Student: The target is a dynein light chain from Eutreptiella gymnastica, and the binder is a nanobody, numbered sequentially along its chain.

Target: MADEEELTEEQIARNKKKLLRPDRKIVVKICDMDEETKENAIEYAQQGLDDHKLYKDVAAHIKRCCDEKYGGTWHCIVGQHFGSNVTHDAYTMINFYLDKLAFLIFKSGPPEKEKEESS

Starting design: QVQLVESGGGVVQPGRSLRLSCAASGSSSSLYSSGWYRQAPGKQRELVASIRGASGTTNYADSVKGRFTISRDNSKNTMYLQMNSLKPEDTAVYYCYALLWGSISGSEWEVYPYWGQGTQVTVSS

Folding the sequences together gives this model.
């Protein structure tokens, strides 16, 4: 059975209520981010689930928010079941669950040039 | 052991105000989110207001928007619910809750919900 690529009707209805309910279970499996970045990444995922039906659109939302906030090249994978092994920039990776949905977020790519031209 | 202690409930006339407080004690864990539920006699418990994440995103039930304000002081692990223009339908037991980070094993972390024992708010003419 392939992974689902979209939320069910029941999940969509539950997601709209989750802005007012503490019933999404959050489990962080691995994180080397600082606390602020961890909190933002999780919040972007919460927003993605609240506003979008398709896993790819949730992932796109998260990546966009990270690119805008932190610069550089961010990546996001969203799914119910996947293995992963990635090489990433230091202090930029988190793997966590919201309920049964897994998220992998990390930065990997060339250094941010616009913010590093200070001399 | 984490304990949530509510205060500020009571009996008031319609149109008056109350301010609820909820203090978390016995915990060194960081707060992820917190808020208030209420349960009226014969009704299911409903979420009233919440604050989530470092950004402090607030949300309110439609029935309290514009009348209730949630706020928090993270340095004291305390949150507040200012309830203005109270109506008889606001009569309920109000429970605070908090989601706190807790370690599972090694580097794994989970948020856990904690509940207060409730404080009665009665709005009657």

How does the binder sit?

Tutor: All structures and binding effects here are computed, not measured. The binder's CDR3 runs along a target strand, with W109 and V111 pairing backbones with V28 and I26. Its Y32 and CDR2 face the helix bearing E39 and E43, while framework residues cover the target's L20 and P22.

Student: Do Y32H, W109L and E110H make it bind better?

Tutor: No, predicted binding is far worse, with no reliable pose. Y32 lay against the target's I26 and I42 and hydrogen-bonded to Q46, while W109 and E110 lined the strand. Smaller histidine may cover that greasy patch poorly, but the substitutions can't be separated.

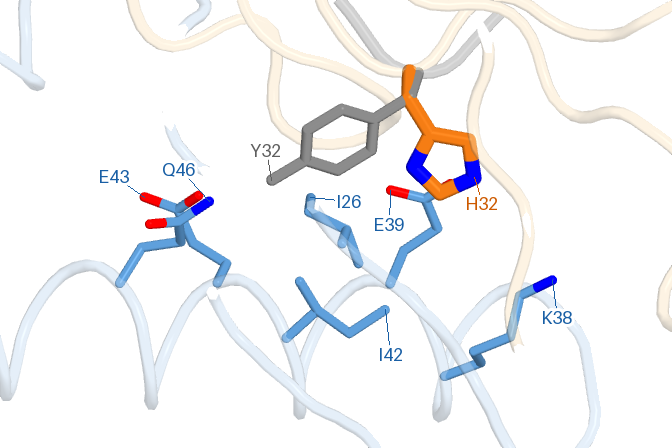
Y32H laid onto the earlier pose near the target's I26, I42 and Q46, with the old side chain gray, the new orange and target residues blue. These views use one predicted model apiece and draw its polar contacts as dashes; the discussion ignores those that don't recur across predictions.

Student: Explain what S55T, S107T and W109E do.

Tutor: They enhance predicted binding and are carried forward. E109 keeps the backbone bond to the target's V28 and adds a salt bridge with K38. T55 gains packing against E43, while position 107 still only grazes the strand. Charge pairing plausibly helps, though the credit belongs to the set.

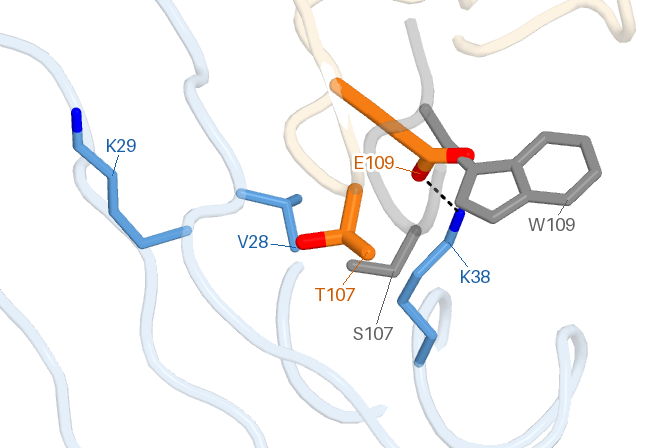
W109E and S107T beside the target's V28, K29 and K38.

Student: Does S50M with R52T and Y97K match, exceed or fall short of the best design so far?

Tutor: It falls far short in the prediction. R52 formed salt bridges with the target's E43 and D50. Now the binder shifts: M50 and T52 meet K18, K97 pairs with D23, and Y32, T55 and T57 lose contacts with the helix. The new contacts apparently don't compensate.

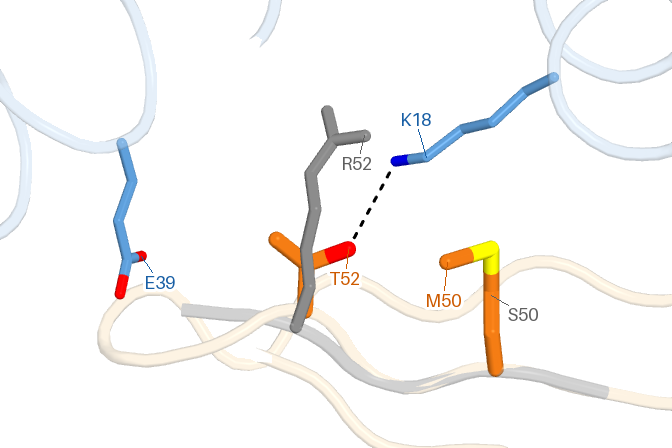
R52T and S50M, with the old binder laid onto the new pose, near the target's K18 and E39.

Student: Do R52K, Y97F and L99V improve binding?

Tutor: No, modelled binding drops sharply, and no dependable pose emerges. Lysine keeps the charge at 52 but lacks arginine's broad hydrogen-bonding head, which may matter. Y97 and L99 only skimmed the target's loop around D23, yet their substitutions could also contribute.

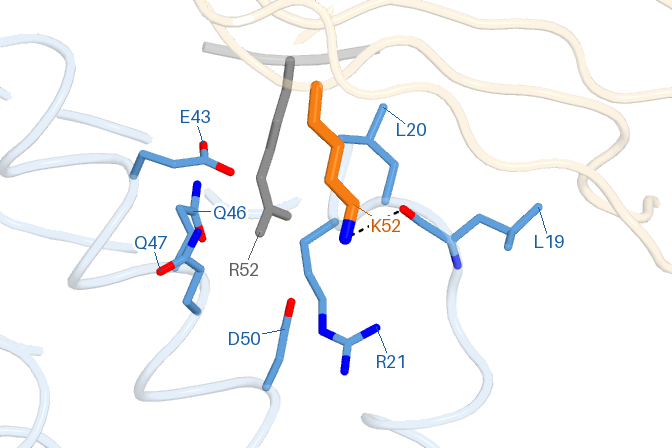
R52K near the target's E43, Q46 and D50.

Student: What does S33Q do?

Tutor: It enhances predicted binding and joins the best design so far. S33 had no steady contact, and Q33 only brushes the target's P22 and E43, but the pose shifts. The binder's Y32, G53 and A54 gain contacts with E39 or E35. Y32 loses its bond to Q46, and R52 leaves both Q46 and the like-charged R24. The benefit probably comes from this reseating.

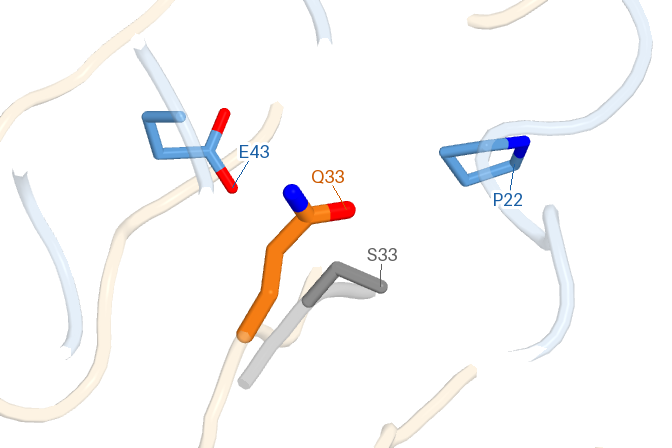
S33Q beside the target's P22 and E43.

Student: How do R52N, G53H and Y97I compare with that design?

Tutor: They fall far short, with no trustworthy pose predicted. Neutral asparagine cannot keep R52's salt bridge with the target's E43. Histidine may crowd the spot where G53's backbone bonded to E39, and isoleucine replaces the ring resting on P22.

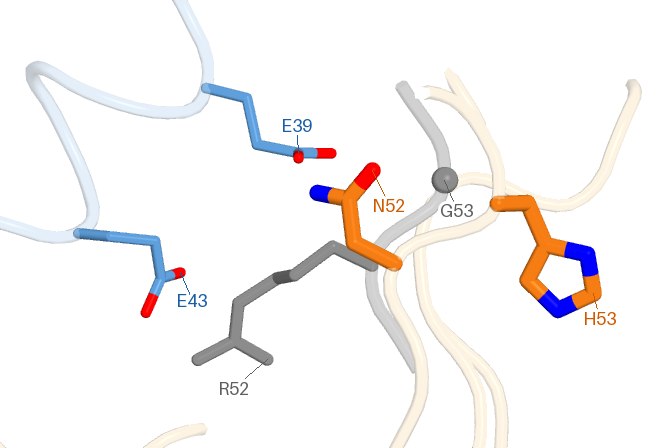
R52N and G53H laid onto the earlier pose near the target's E39 and E43.

Student: Do R52S, T55N and E108P strengthen binding?

Tutor: No, computed binding is far worse. N55 hydrogen-bonds to the target's E36, E39 and N40, but the salt bridges from R52 to E43 and from E108 to K29 disappear. So does a bond that T107 by now makes to K29's backbone. Losing those charge pairs is a likely cause.

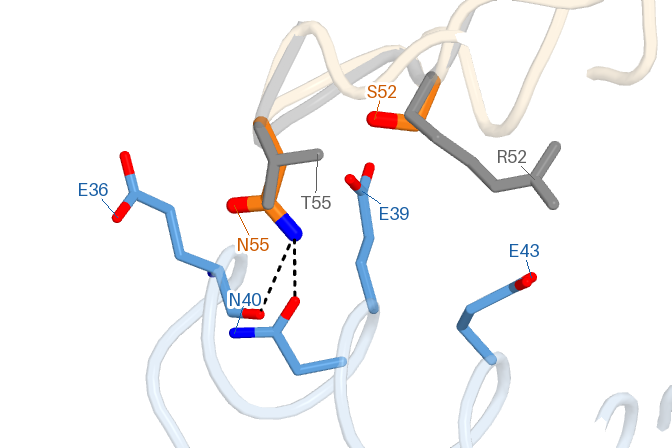
T55N and R52S near the target's E36, E39, N40 and E43.

Student: Explain what S103R does.

Tutor: It leaves predicted binding about unchanged, and S103 stays. Neither side chain at this CDR3 position steadily touches the target, so the added charge seems to find no partner.

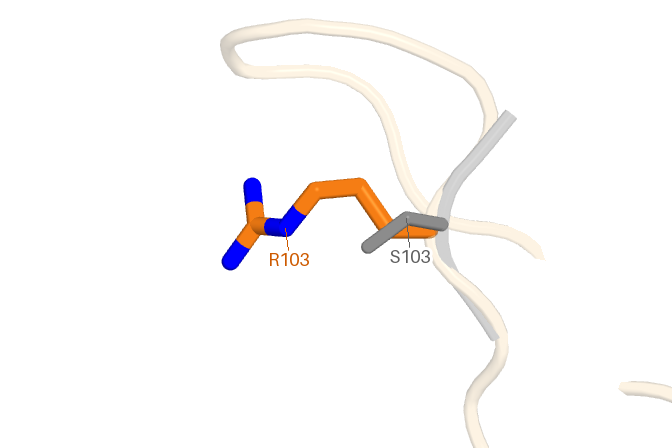
S103R, with no target residue close enough to draw.

Student: Where do Y32R, A54K and E108F stand against the best design so far?

Tutor: Far short in the prediction, without a convincing pose. Lysine might seem suited to the target's E35, E36 and E39, but A54 fits closely against them and may leave little room. The variant also gives up Y32's ring against I26 and I42, and E108's charge beside K29.

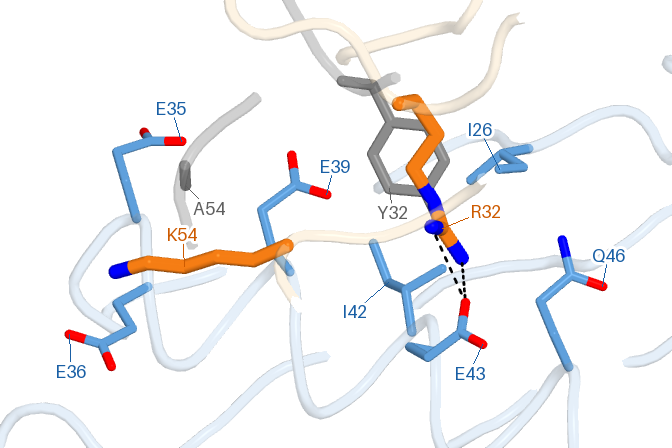
Y32R and A54K near the target's I26, E35, E36, E39 and I42.

Student: Do Y32H, G53L and L99I help?

Tutor: No, predicted binding is worse. H32 hydrogen-bonds to the target's D23 and E39 and still touches I26, but loses I42 and E43. I99 gains packing on P22, and W101 a bond to E39. However, binder positions 53 to 55 all lose their backbone bonds to E39, suggesting that leucine pushes CDR2 away.

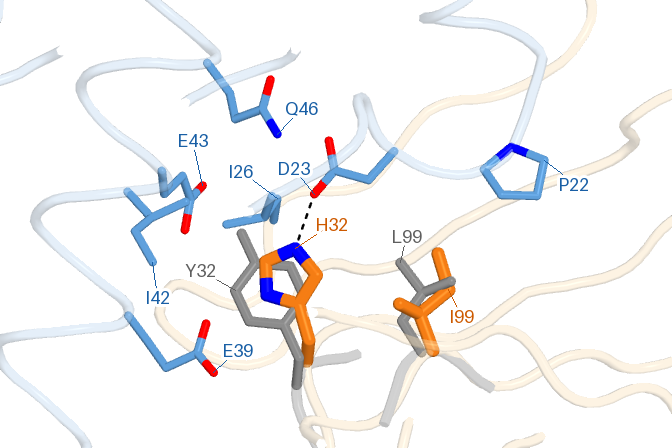
Y32H and L99I near the target's P22, D23, I26 and E39.

Student: What is the effect of Y112K?

Tutor: It greatly impairs modelled binding. Neither residue steadily contacts the target, so direct contacts don't explain it. The pose shifts, and although W101 gains a bond to the target's E39, G53, A54 and T55 lose contacts with the helix. Perhaps the tyrosine supports CDR3's shape.

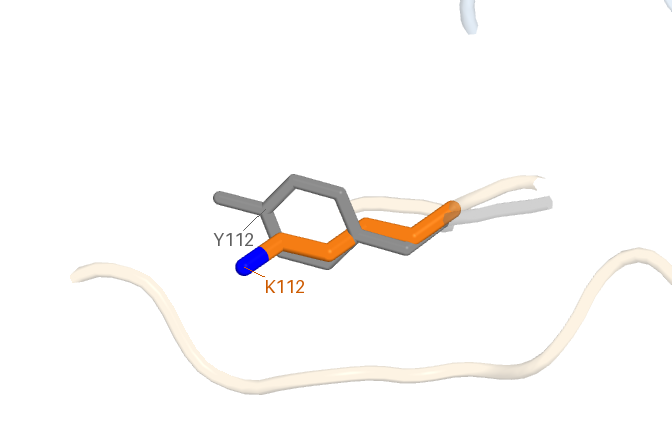
Y112K, with no target residue near enough to show.

Student: Does Y32F with T107S and E109D retain the binding of the best design so far?

Tutor: It is predicted to fall far short, with no reliable pose. Phenylalanine lacks the hydroxyl that bonded to the target's E43, aspartate has less reach toward K38, and serine drops a methyl beside K29. Any of these modest trims could matter.

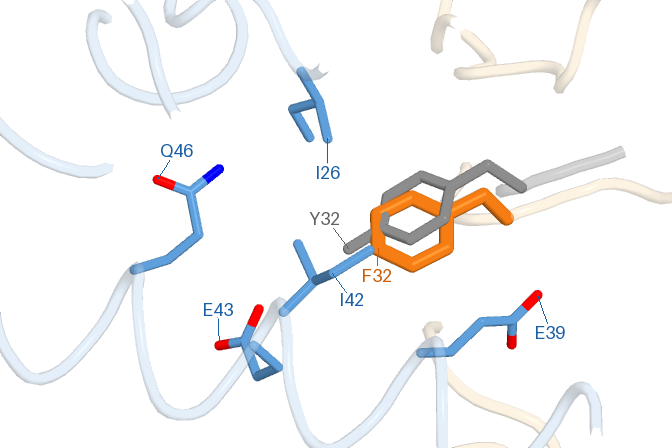
Y32F near the target's I26, E39, I42 and E43.

Student: Does L99N make it bind better?

Tutor: No, predicted binding is far worse. L99 only grazed the target's P22, and N99 makes no steady contact. Yet G53 loses its bond to E39, and A54 and T55 come off E36. Leucine may help hold the binder's loops in position.

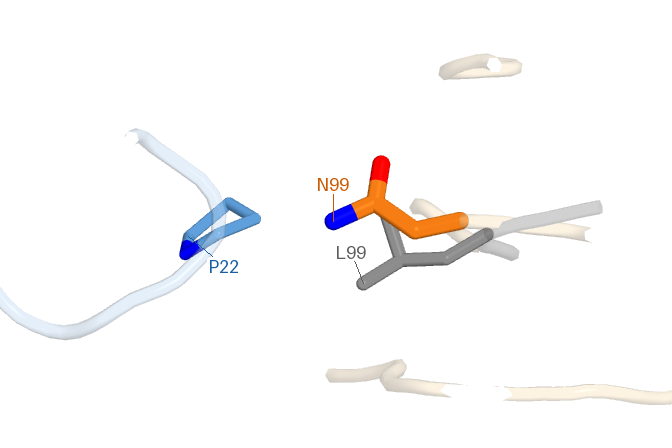
L99N near the target's P22.

Student: Explain what G53S does.

Tutor: It impairs predicted binding. The backbone bond to the target's E39 survives, so the contacts offer no explanation. Glycine may allow a turn that other residues strain, which would fit the histidine and leucine variants too.

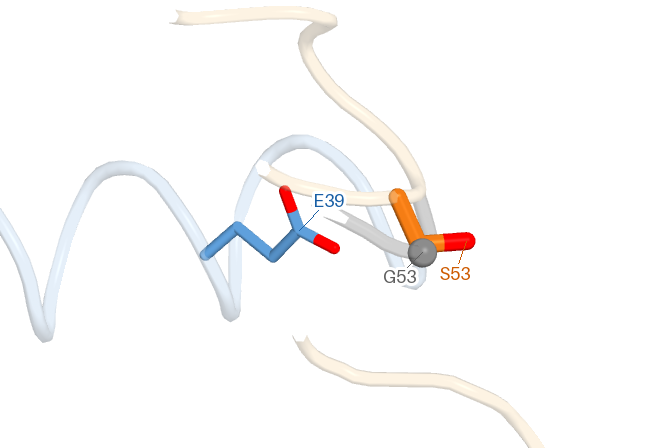
G53S beside the target's E39.

Student: How do Y32R, T55N and I104V compare?

Tutor: They fall far short, and the prediction gives no dependable pose. T55 sat against the target's E36 and E39, while I104 only brushed V27. Both variants containing Y32R lose the pose, whereas T55N appeared earlier with one, so suspicion falls on losing the aromatic ring, though it is never tested alone.

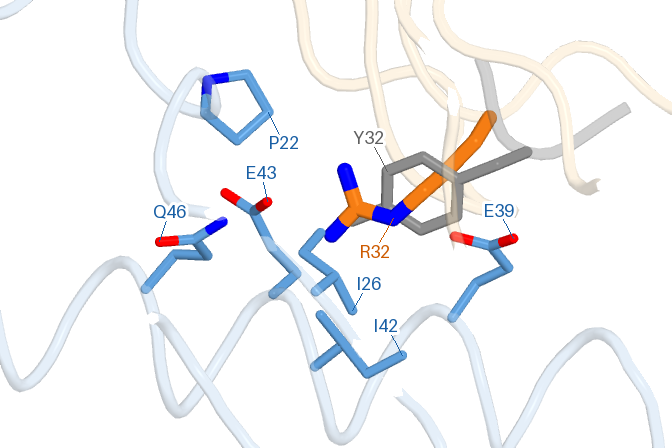
Y32R near the target's I26, E39, I42 and E43.

Student: Which design is best overall?

Tutor: The one carrying S33Q, S55T, S107T and W109E. It is predicted to bind far better than the start, with moderate confidence in its interface.

Final design: QVQLVESGGGVVQPGRSLRLSCAASGSSSSLYQSGWYRQAPGKQRELVASIRGATGTTNYADSVKGRFTISRDNSKNTMYLQMNSLKPEDTAVYYCYALLWGSISGTEEEVYPYWGQGTQVTVSS

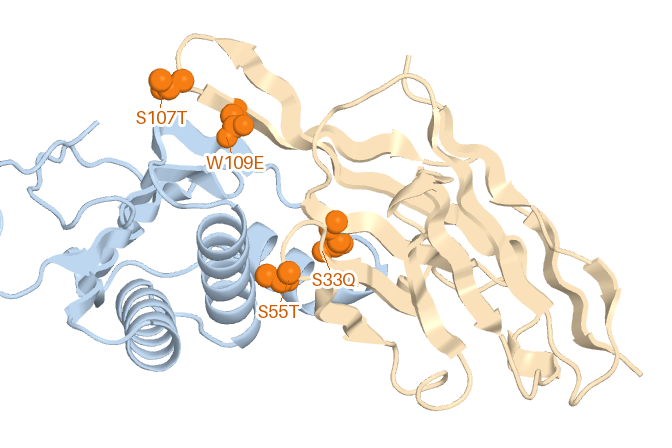
The final complex, with the target pale blue, the binder pale orange and side chains differing from the start as orange spheres.

Student: So what does this target want from a binder?

Tutor: The predictions favor backbone pairing from binder positions 109 and 111 to the target's V28 and I26, with glutamates at 108 and 109 reaching K29 and K38. They favor aromatics over the hydrophobic patch: Y32 on I26 and I42, and W101 on V28 and I42. Against the acidic helix, they favor R52 pairing with E43 and small residues at 53 to 55, whose backbones bond to E39, with Q33 apparently helping to seat them.

They disfavor replacing G53, putting asparagine at 99 or putting lysine at 112, even though those last positions have little or no target contact. Every variant replacing Y32, R52 or E108 also fares worse, but always alongside other substitutions, so that warning is less certain.